# Designing a minibinder against a thioredoxin

The binder covered a thioredoxin surface made mostly of loops, bordered by helix and strand, where aromatic and aliphatic side chains lay among polar and charged ones. This thioredoxin came from Methanotrichaceae, and the binder had 69 residues. All structures and binding effects described here were computed; none were measured.

Target sequence: MRSQDERAAFPEVVLTEFYTEACGFCREEAMILEELAEVFARKVEFRRIDAQVEGRLAEEQVVFNVPTLILERDGELVERFNGFVAGERLERAIRDALR

Starting binder: MKTSEILKEILKEMLKENKVTKEELIEIFEYVLENGPDKYKNPKLKGSFFYSKRVEKFFKELIEILKEQ

This is the structural model for those sequences.
């Protein structure tokens, strides 16, 4: 929990997955993200956003297909993935973003 | 960058990554607009569409972009 020390607990790299509950590929992607969260613990923040619940956020990010993953560093877009993406590809992108 | 530029990039990726044709994508997007997203399955696509009134405009614009190319 990040209560008062936003600098110490705030990761520079964030990976966000937009998903829906009905999406089979999204469940497969979520398992990959769980593994990556262990690999990149404390270096990368992983977020999952339900696009049906957060429709405004999905619209703002031009999300109409799920899963959609958005990789950012310091609030700037590094890479956008439209559709299911393999763990090896995601891991490579994350490592590049961390450099 | 504007919504239309993002949509064009997404289309380029779909055409490249999923080995679908422009004509196939138009058919898919038209089907989604007419019937909703959850009834369409295409094994070439690596994901699921979802539909809401908020994103309906994206499907319409995607079709227009594809037809103009």
């Amino acid at each position: 929990m990040r209560s008062q020390d936003e600098r110490a607990a705030f990761p520079e790299v964030v990976l966000t997955e937009f998903y829906t509950e009905a999406c089979g590929f999204c469940r497969e992607e979520a398992m990959i993200l769980e593994e990556l969260a262990e690999v990149f613990a404390r270096k990368v923040e992983f977020r999952r956003i339900d696009a049906q619940v957060e429709g405004r956020l999905a619209e703002e990010q031009v999300v109409f297909n799920v899963p959609t993953l958005i990789l950012e560093r310091d609030g700037e877009l590094v890479e956008r993935f439209n559709g299911f993406v393999a763990g090896e590809r995601l891991e490579r992108a994350i490592r590049d973003a961390l450099r | 960058m504007k919504t239309s530029e993002i949509l064009k990039e997404i289309l380029k990726e779909m055409l490249k990554e999923n080995k679908v044709t422009k004509e196939e994508l138009i058919e898919i997007f038209e089907y989604v607009l007419e019937n909703g997203p959850d009834k369409y399955k295409n094994p070439k696509l690596k994901g699921s569409f979802f539909y809401s009134k908020r994103v309906e405009k994206f499907f319409k614009e995607l079709i227009e972009i594809l037809k103009e190319q």

Each round began from the best design so far and was compared with it. Target residues are always identified as such; all others belong to the binder.

## Round 1: L7G + I10M

Both positions lay in helix 1, where L7 packed on target V62 and F64, and I10 on target F64 and N82. The predicted call on L7G + I10M: far worse. No reliable bound arrangement emerged. Glycine removes a hydrophobic side chain and destabilizes helices, a plausible cause, though I10M may have contributed.

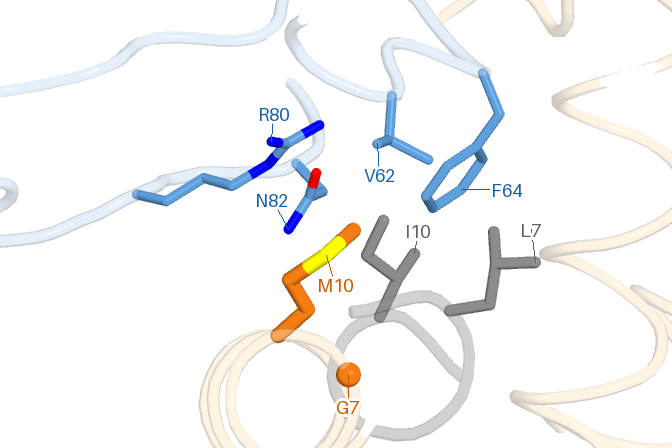
L7G + I10M near target V62, F64, R80 and N82, with old side chains gray, new ones orange and target residues blue. Each close-up shows one of several predicted models, with close polar atoms joined by dashes; only those that persist from model to model count as bonds in the text.

## Round 2: F59R

F59, in helix 3, rested against target F64. The binder carrying F59R was predicted to underperform the best design so far. Arginine hydrogen-bonded to the backbone of target F64 but gave up the packing, and Fifty's neighbourhood loosened too: F50 lost its backbone bond to that residue and F49 its packing. One new bond apparently could not replace an aromatic ring.

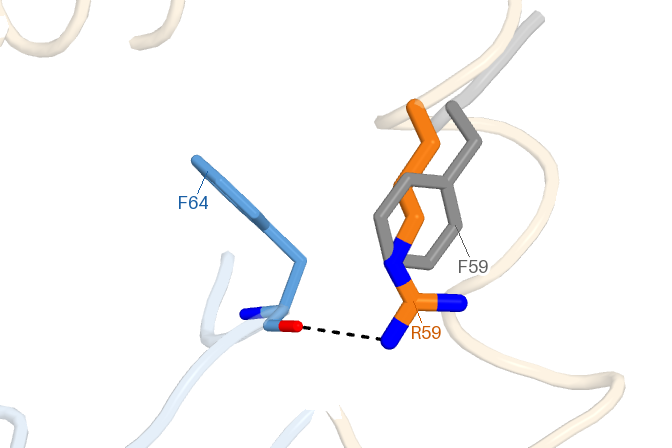
F59R beside target F64.

## Round 3: D38V

D38 sat in a loop, with no lasting target contact. Once D38V was made, the binder was expected to grip more tightly, and the change was kept. Valine made no lasting contact either, but L45 gained packing on target N82 and a backbone bond with target F84, on which K46 now packed. The effect was presumably indirect, perhaps through loop shape.

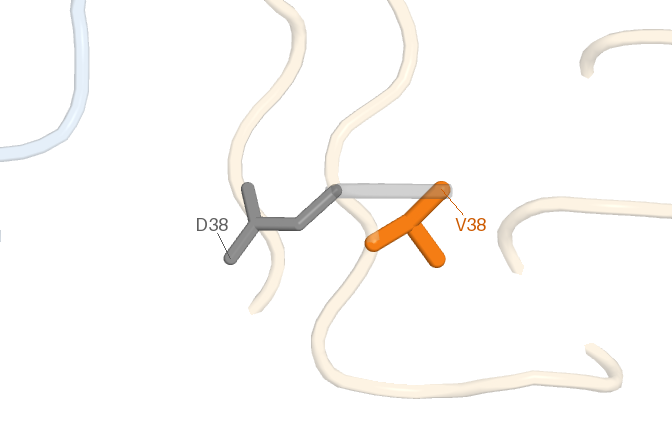
D38V, with no target residue near enough to draw.

## Round 4: L45R + S48H + R54S

Loop residue L45 touched target N82 and F84, while S48, in strand 2, hydrogen-bonded with target N65 and V66. Loop residue R54 lay along target G55 and R56 and formed a salt bridge with target E59. The predicted call on L45R + S48H + R54S: worse. Histidine gained a bond to target T20, but arginine only grazed target F25, and serine kept just target G55. The lost salt bridge and backbone bonds may have outweighed the gain.

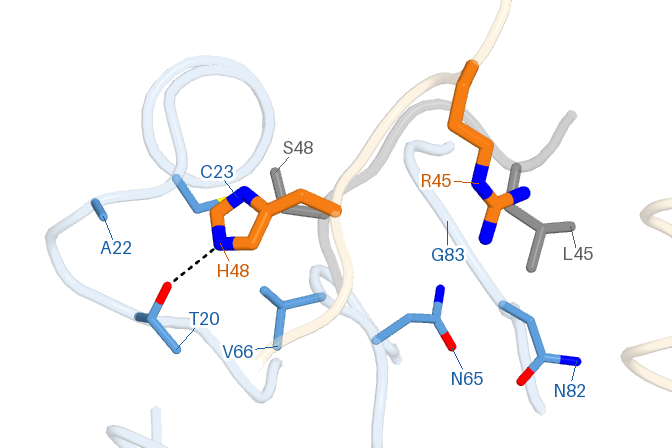
S48H and L45R among target T20, A22, C23, N65, V66 and N82.

## Round 5: F50Y

Loop residue F50 nestled among target T20, A51, V63, F64 and V66, bonding backbone to backbone with target F64. With F50Y, predicted binding matched the best design so far, which stayed in place. Tyrosine retained those contacts, reached target Q52 and hydrogen-bonded to the backbone of target V63. L45 lost its bond with target F84, possibly offsetting the gain.

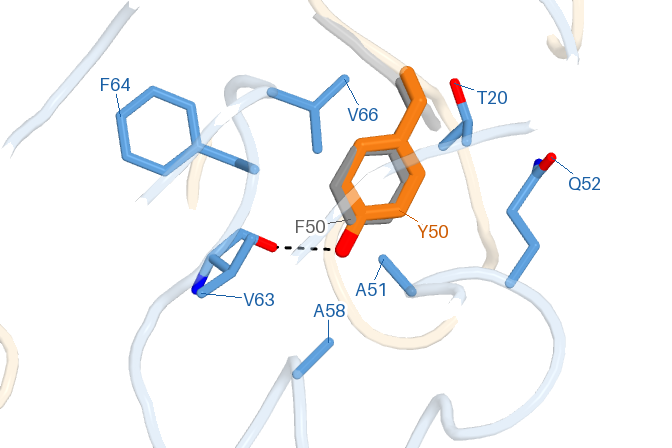
F50Y among target T20, A51, Q52, V63, F64 and V66.

## Round 6: L62M

L62, in helix 3, packed on target F64. Once L62M was made, the modelled grip was about as tight as before, and the change was not kept. Methionine touched the same residue, suggesting that either flexible hydrophobic side chain could serve.

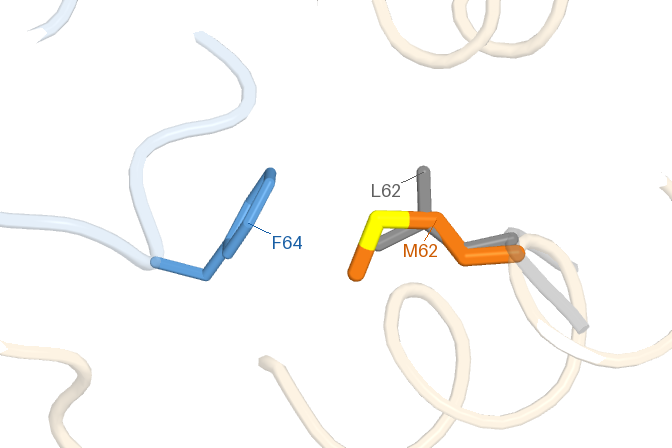
L62M beside target F64.

## Round 7: L7N + F59Y

L7 and F59 met target F64 from different helices, with L7 also covering target V62. The predicted call on L7N + F59Y: far worse. The complex could not be modelled with confidence. Polar asparagine seems ill suited to this hydrophobic patch, and both replacements of L7 so far had removed its greasy bulk, though neither came alone.

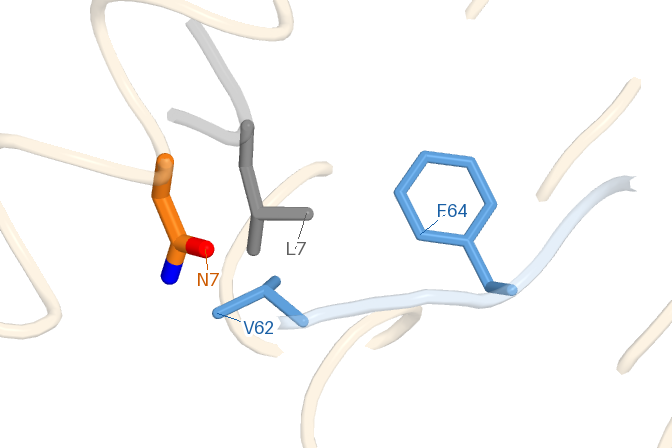
L7N near target V62 and F64.

## Round 8: F50Y + F59Y

F50 occupied the site between target T20 and V66, and F59 leaned on target F64. The binder carrying F50Y + F59Y was predicted to outperform the best design so far, and replaced it. Y50 again bonded to the backbone of target V63. Y59 bonded to that of target F64 while preserving the packing that arginine had lost. Since F50Y alone made no difference, F59Y probably supplied the gain, by itself or with Y50. That also pointed to L7N as the problem in round 7.

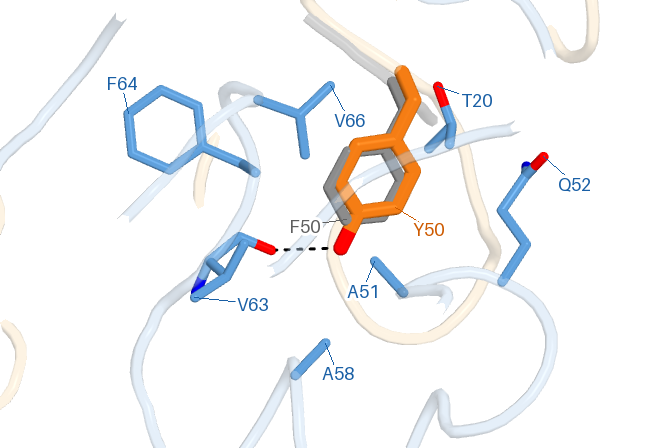
F50Y among target T20, A51, Q52, V63, F64 and V66.

## Round 9: F49K

F49, in strand 2, lay against target F64 and N65. Once F49K was made, the binder was expected to grip far more loosely. No dependable pose was found. Lysine probably placed a charge where a ring was needed, whether to cover the target or to support the binder's own fold.

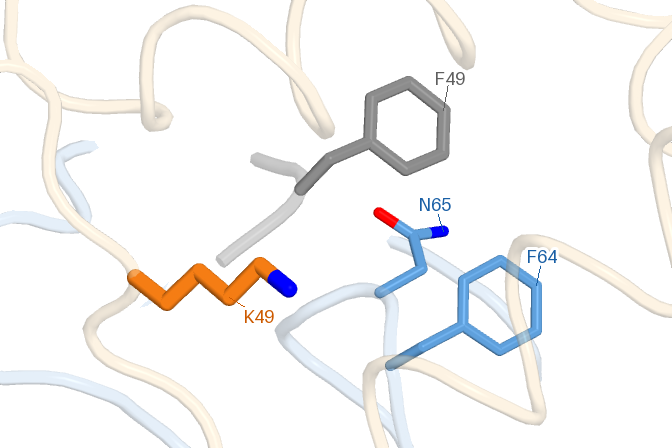
F49K laid onto the earlier design's pose, beside target F64 and N65.

## Round 10: I28A + K39N + L62M

I28, in helix 2, had no consistent target contact; loop residue K39 packed on target A22, and L62 on target F64. The predicted call on I28A + K39N + L62M: better, so all three were carried forward. A28 stayed off the interface, N39 only brushed target T20 and A22, and M62 retained its packing. S48 regained a backbone hydrogen bond to target N65, but the contacts did not reveal which change helped.

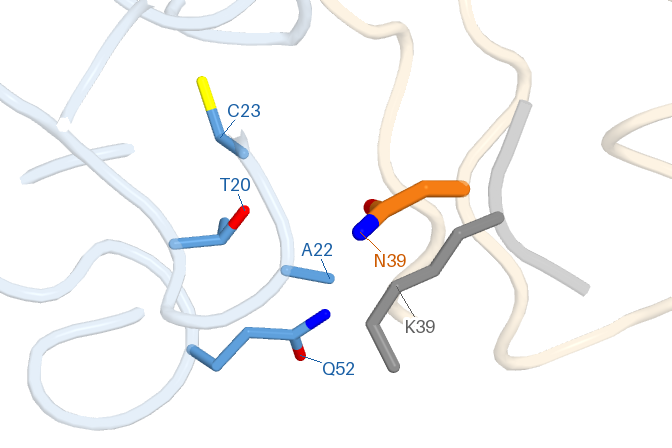
K39N near target T20, A22, C23 and Q52.

## Round 11: G47D + F49M + R54I

G47, in strand 2, skimmed target F25, N65, V66 and P67. F49 packed on target F64 and N65, and R54 paired with target E59. With G47D + F49M + R54I, the binder was predicted to underperform by a wide margin. D47 and M49 made only glancing contacts, I54 could form no salt bridge, and K46 lost its backbone bond with target F84. Weaker packing and a displaced strand could both have contributed.

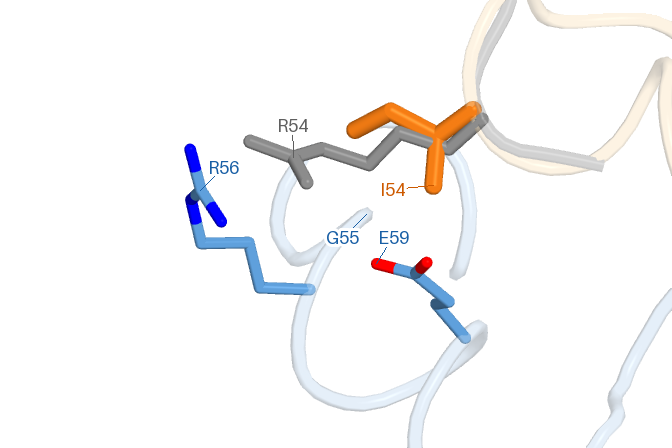
R54I beside target G55, R56 and E59.

## Round 12: K57N

K57, in helix 3, formed a salt bridge with target E59. Once K57N was made, the expected grip was about the same, and lysine was retained. Asparagine made no persistent contact, so this salt bridge seemed dispensable, perhaps because R54 also paired with target E59.

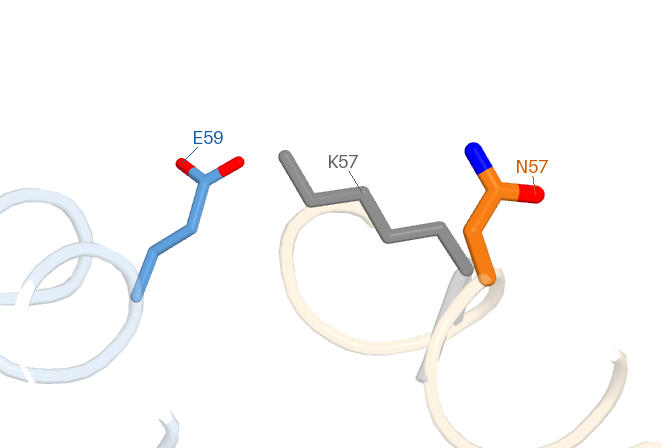
K57N near target E59.

## Round 13: F58I + Y59L

In helix 3, F58 spanned target E59, V62 and F64, while Y59 packed on and bonded to target F64. The predicted call on F58I + Y59L: far worse. Isoleucine reached only target F64, and leucine had no stable contact. Both were hydrophobic, so the rings' reach and the tyrosine hydroxyl were probably what went missing.

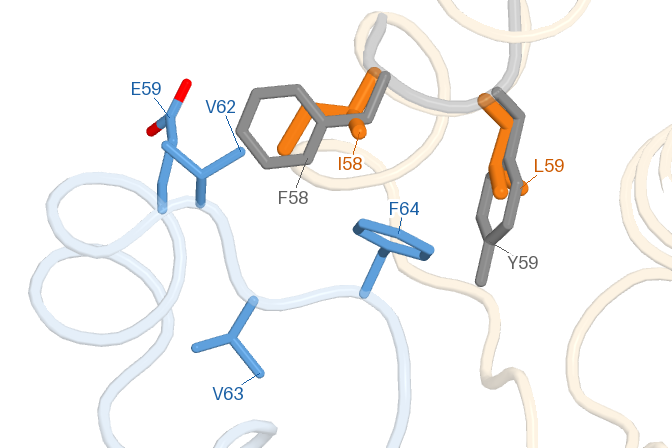
F58I + Y59L near target E59, V62, V63 and F64.

## Round 14: S48D + F49V + M62D

S48 hydrogen-bonded with target N65 and V66, F49 packed on target F64 and N65, and M62 touched target F64. The binder carrying S48D + F49V + M62D was predicted to fall far short of the best design so far. D48 lost the bond to target N65, V49 made little contact, and Y50 lost its backbone bond with target F64. D62 still touched target F64, probably at the cost of placing a charge against its ring.

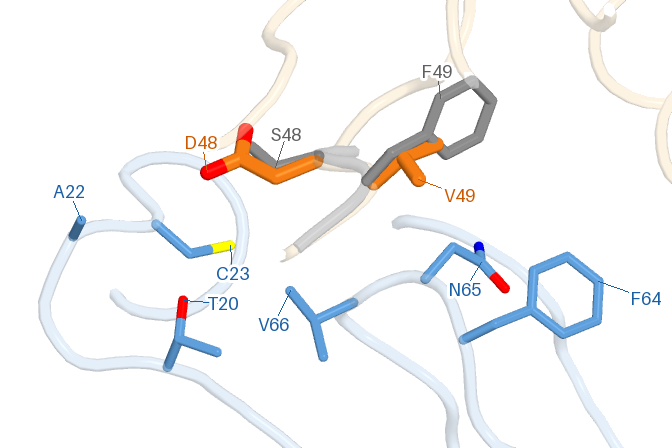
S48D and F49V near target C23, F64, N65 and V66.

## Round 15: F58Y

F58 lay across target E59, V62 and F64. Once F58Y was made, the modelled grip was essentially unchanged, and phenylalanine stayed. Tyrosine bonded to the backbone of target E59 and still packed on target E59 and V62, but left target F64. The trade appeared to be even.

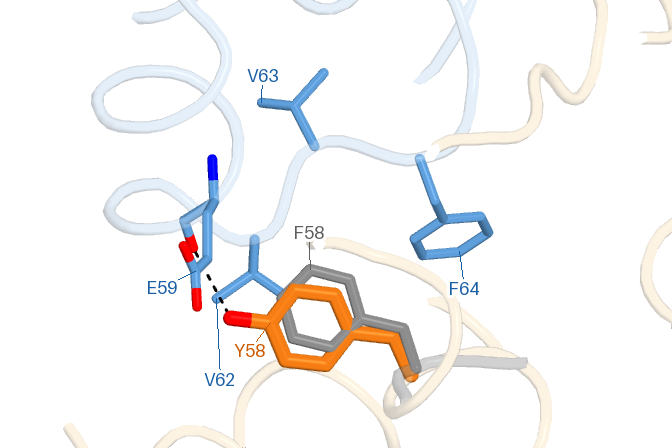
F58Y beside target E59, V62, V63 and F64.

## Round 16: K41E + Y50D + F58Q

K41, in strand 1, had no regular target contact. Y50 filled the site around target V63 and V66, and F58 covered target E59, V62 and F64. The predicted call on K41E + Y50D + F58Q: far worse. E41 reached target G24 and F25, but D50 made only a hydrogen bond to target Q52, and Q58 scarcely touched the surface. New polar contacts apparently could not compensate for two missing rings.

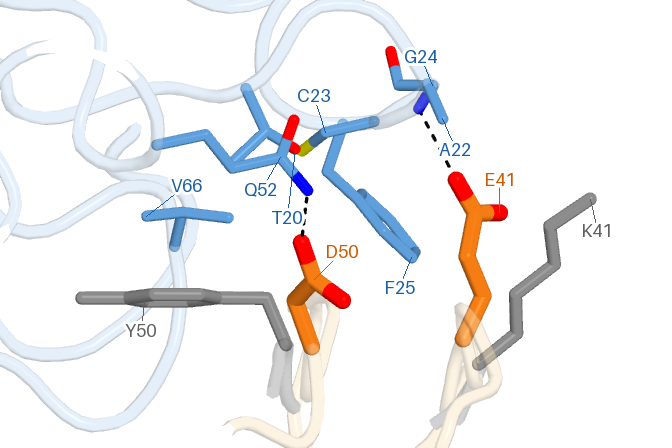
Y50D and K41E near target T20, G24, F25, Q52 and V66.

## Round 17: L7F + I10F + M14F

Along helix 1, L7, I10 and M14 all touched target F64, with L7 also on target V62 and I10 on target N82. With L7F + I10F + M14F, the binder was predicted to underperform the best design so far. F7 and F10 kept the same partners, while F14 lost steady contact. Three rigid rings may have fitted less well than the aliphatic side chains.

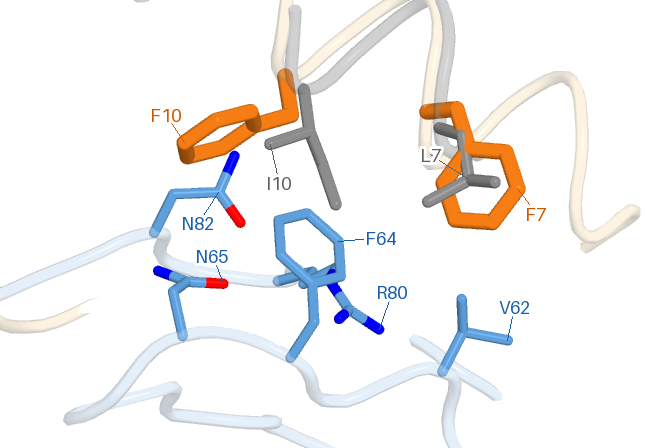
L7F and I10F near target V62, F64, R80 and N82.

## Round 18: I6Y + Y50M + M62W

I6, in helix 1, packed on target V62, Y50 made its broad contacts around target V63, and M62 touched target F64. Once I6Y + Y50M + M62W was made, the expected grip was far looser. Y6 reached target L77 and R80, and W62 added target V62. However, M50 lost target T20, Q52 and V66 and the bond to target V63, while L7 came off target F64. An underfilled site and crowding around helix 1 were plausible causes.

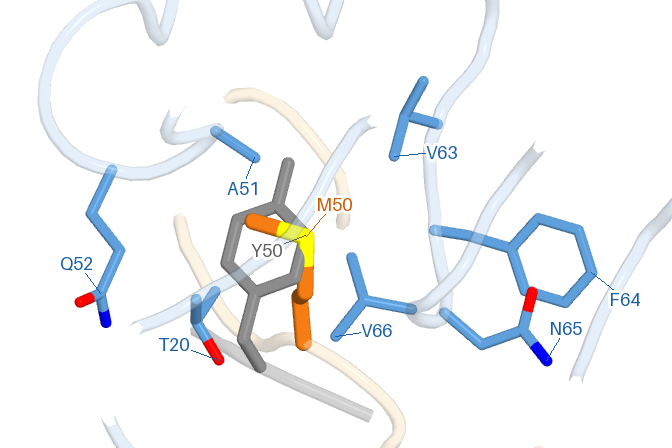
Y50M among target T20, A51, Q52, V63, F64 and V66.

## Round 19: G36K + K46G + V55T

Loop residue G36 had no sustained target contact. K46, in strand 2, packed on target F25 and F84 and bonded to the latter's backbone, while V55, in helix 3, grazed target V63 and F64. The predicted call on G36K + K46G + V55T: better, and all three were kept. K36 stayed off the interface, G46 preserved the backbone bond, T55 packed on target F64, and N39 settled against target A22. The side chain of K46 seemed expendable, but no single change could be credited.

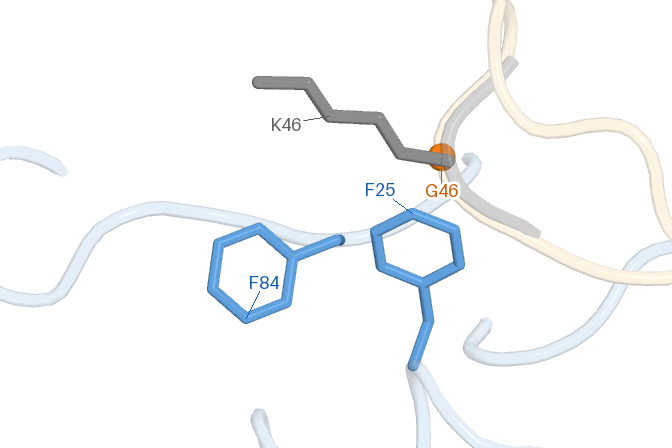
K46G near target F25 and F84.

## The final design

The best design overall was that of round 19, carrying I28A + G36K + D38V + K39N + K46G + F50Y + V55T + F59Y + L62M. It was predicted to bind far better than the starting binder, with a confidently modelled interface.

Final binder: MKTSEILKEILKEMLKENKVTKEELIEAFEYVLENKPVNYKNPKLGGSFYYSKRTEKFYKEMIEILKEQ

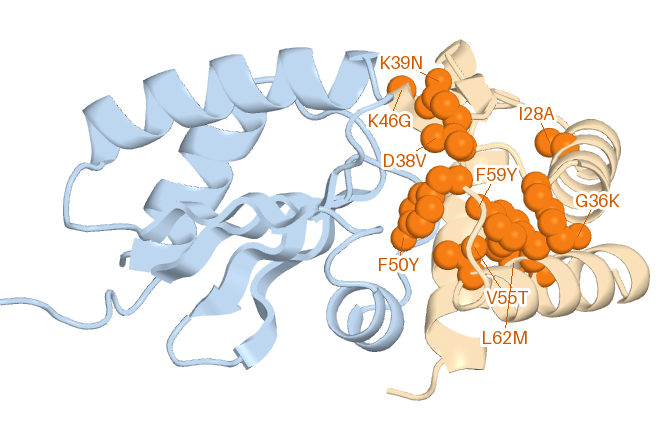
The final complex, with the target pale blue, the binder pale orange and side chains that differ from the start as orange spheres.

## What this target wants

The predictions favored a hydrophobic enclosure around target F64 and neighbouring target V62. On the binder, that meant aliphatic side chains at 7, 10 and 14, phenylalanine at 49, an aromatic ring at 58, and leucine or methionine at 62. Rings at 50 and 59 were favored too, best as a pair of tyrosines that kept their packing while bonding to the backbone of target V63 and F64.

Backbone hydrogen bonds from binder positions 46, 48 and 50 to target F84, V66 and F64 accompanied this core, and glycine sufficed at 46. Near target E59, the predictions favored keeping binder R54, although it was never changed alone, while binder K57 appeared optional.

They disfavored charges at binder positions 49 and 59, and designs that shrank L7, removed the rings at 50 or 58, or loaded helix 1 with phenylalanines, though that last group of lessons came from combined changes. Added hydrogen bonds tended to be favored only when the existing packing survived.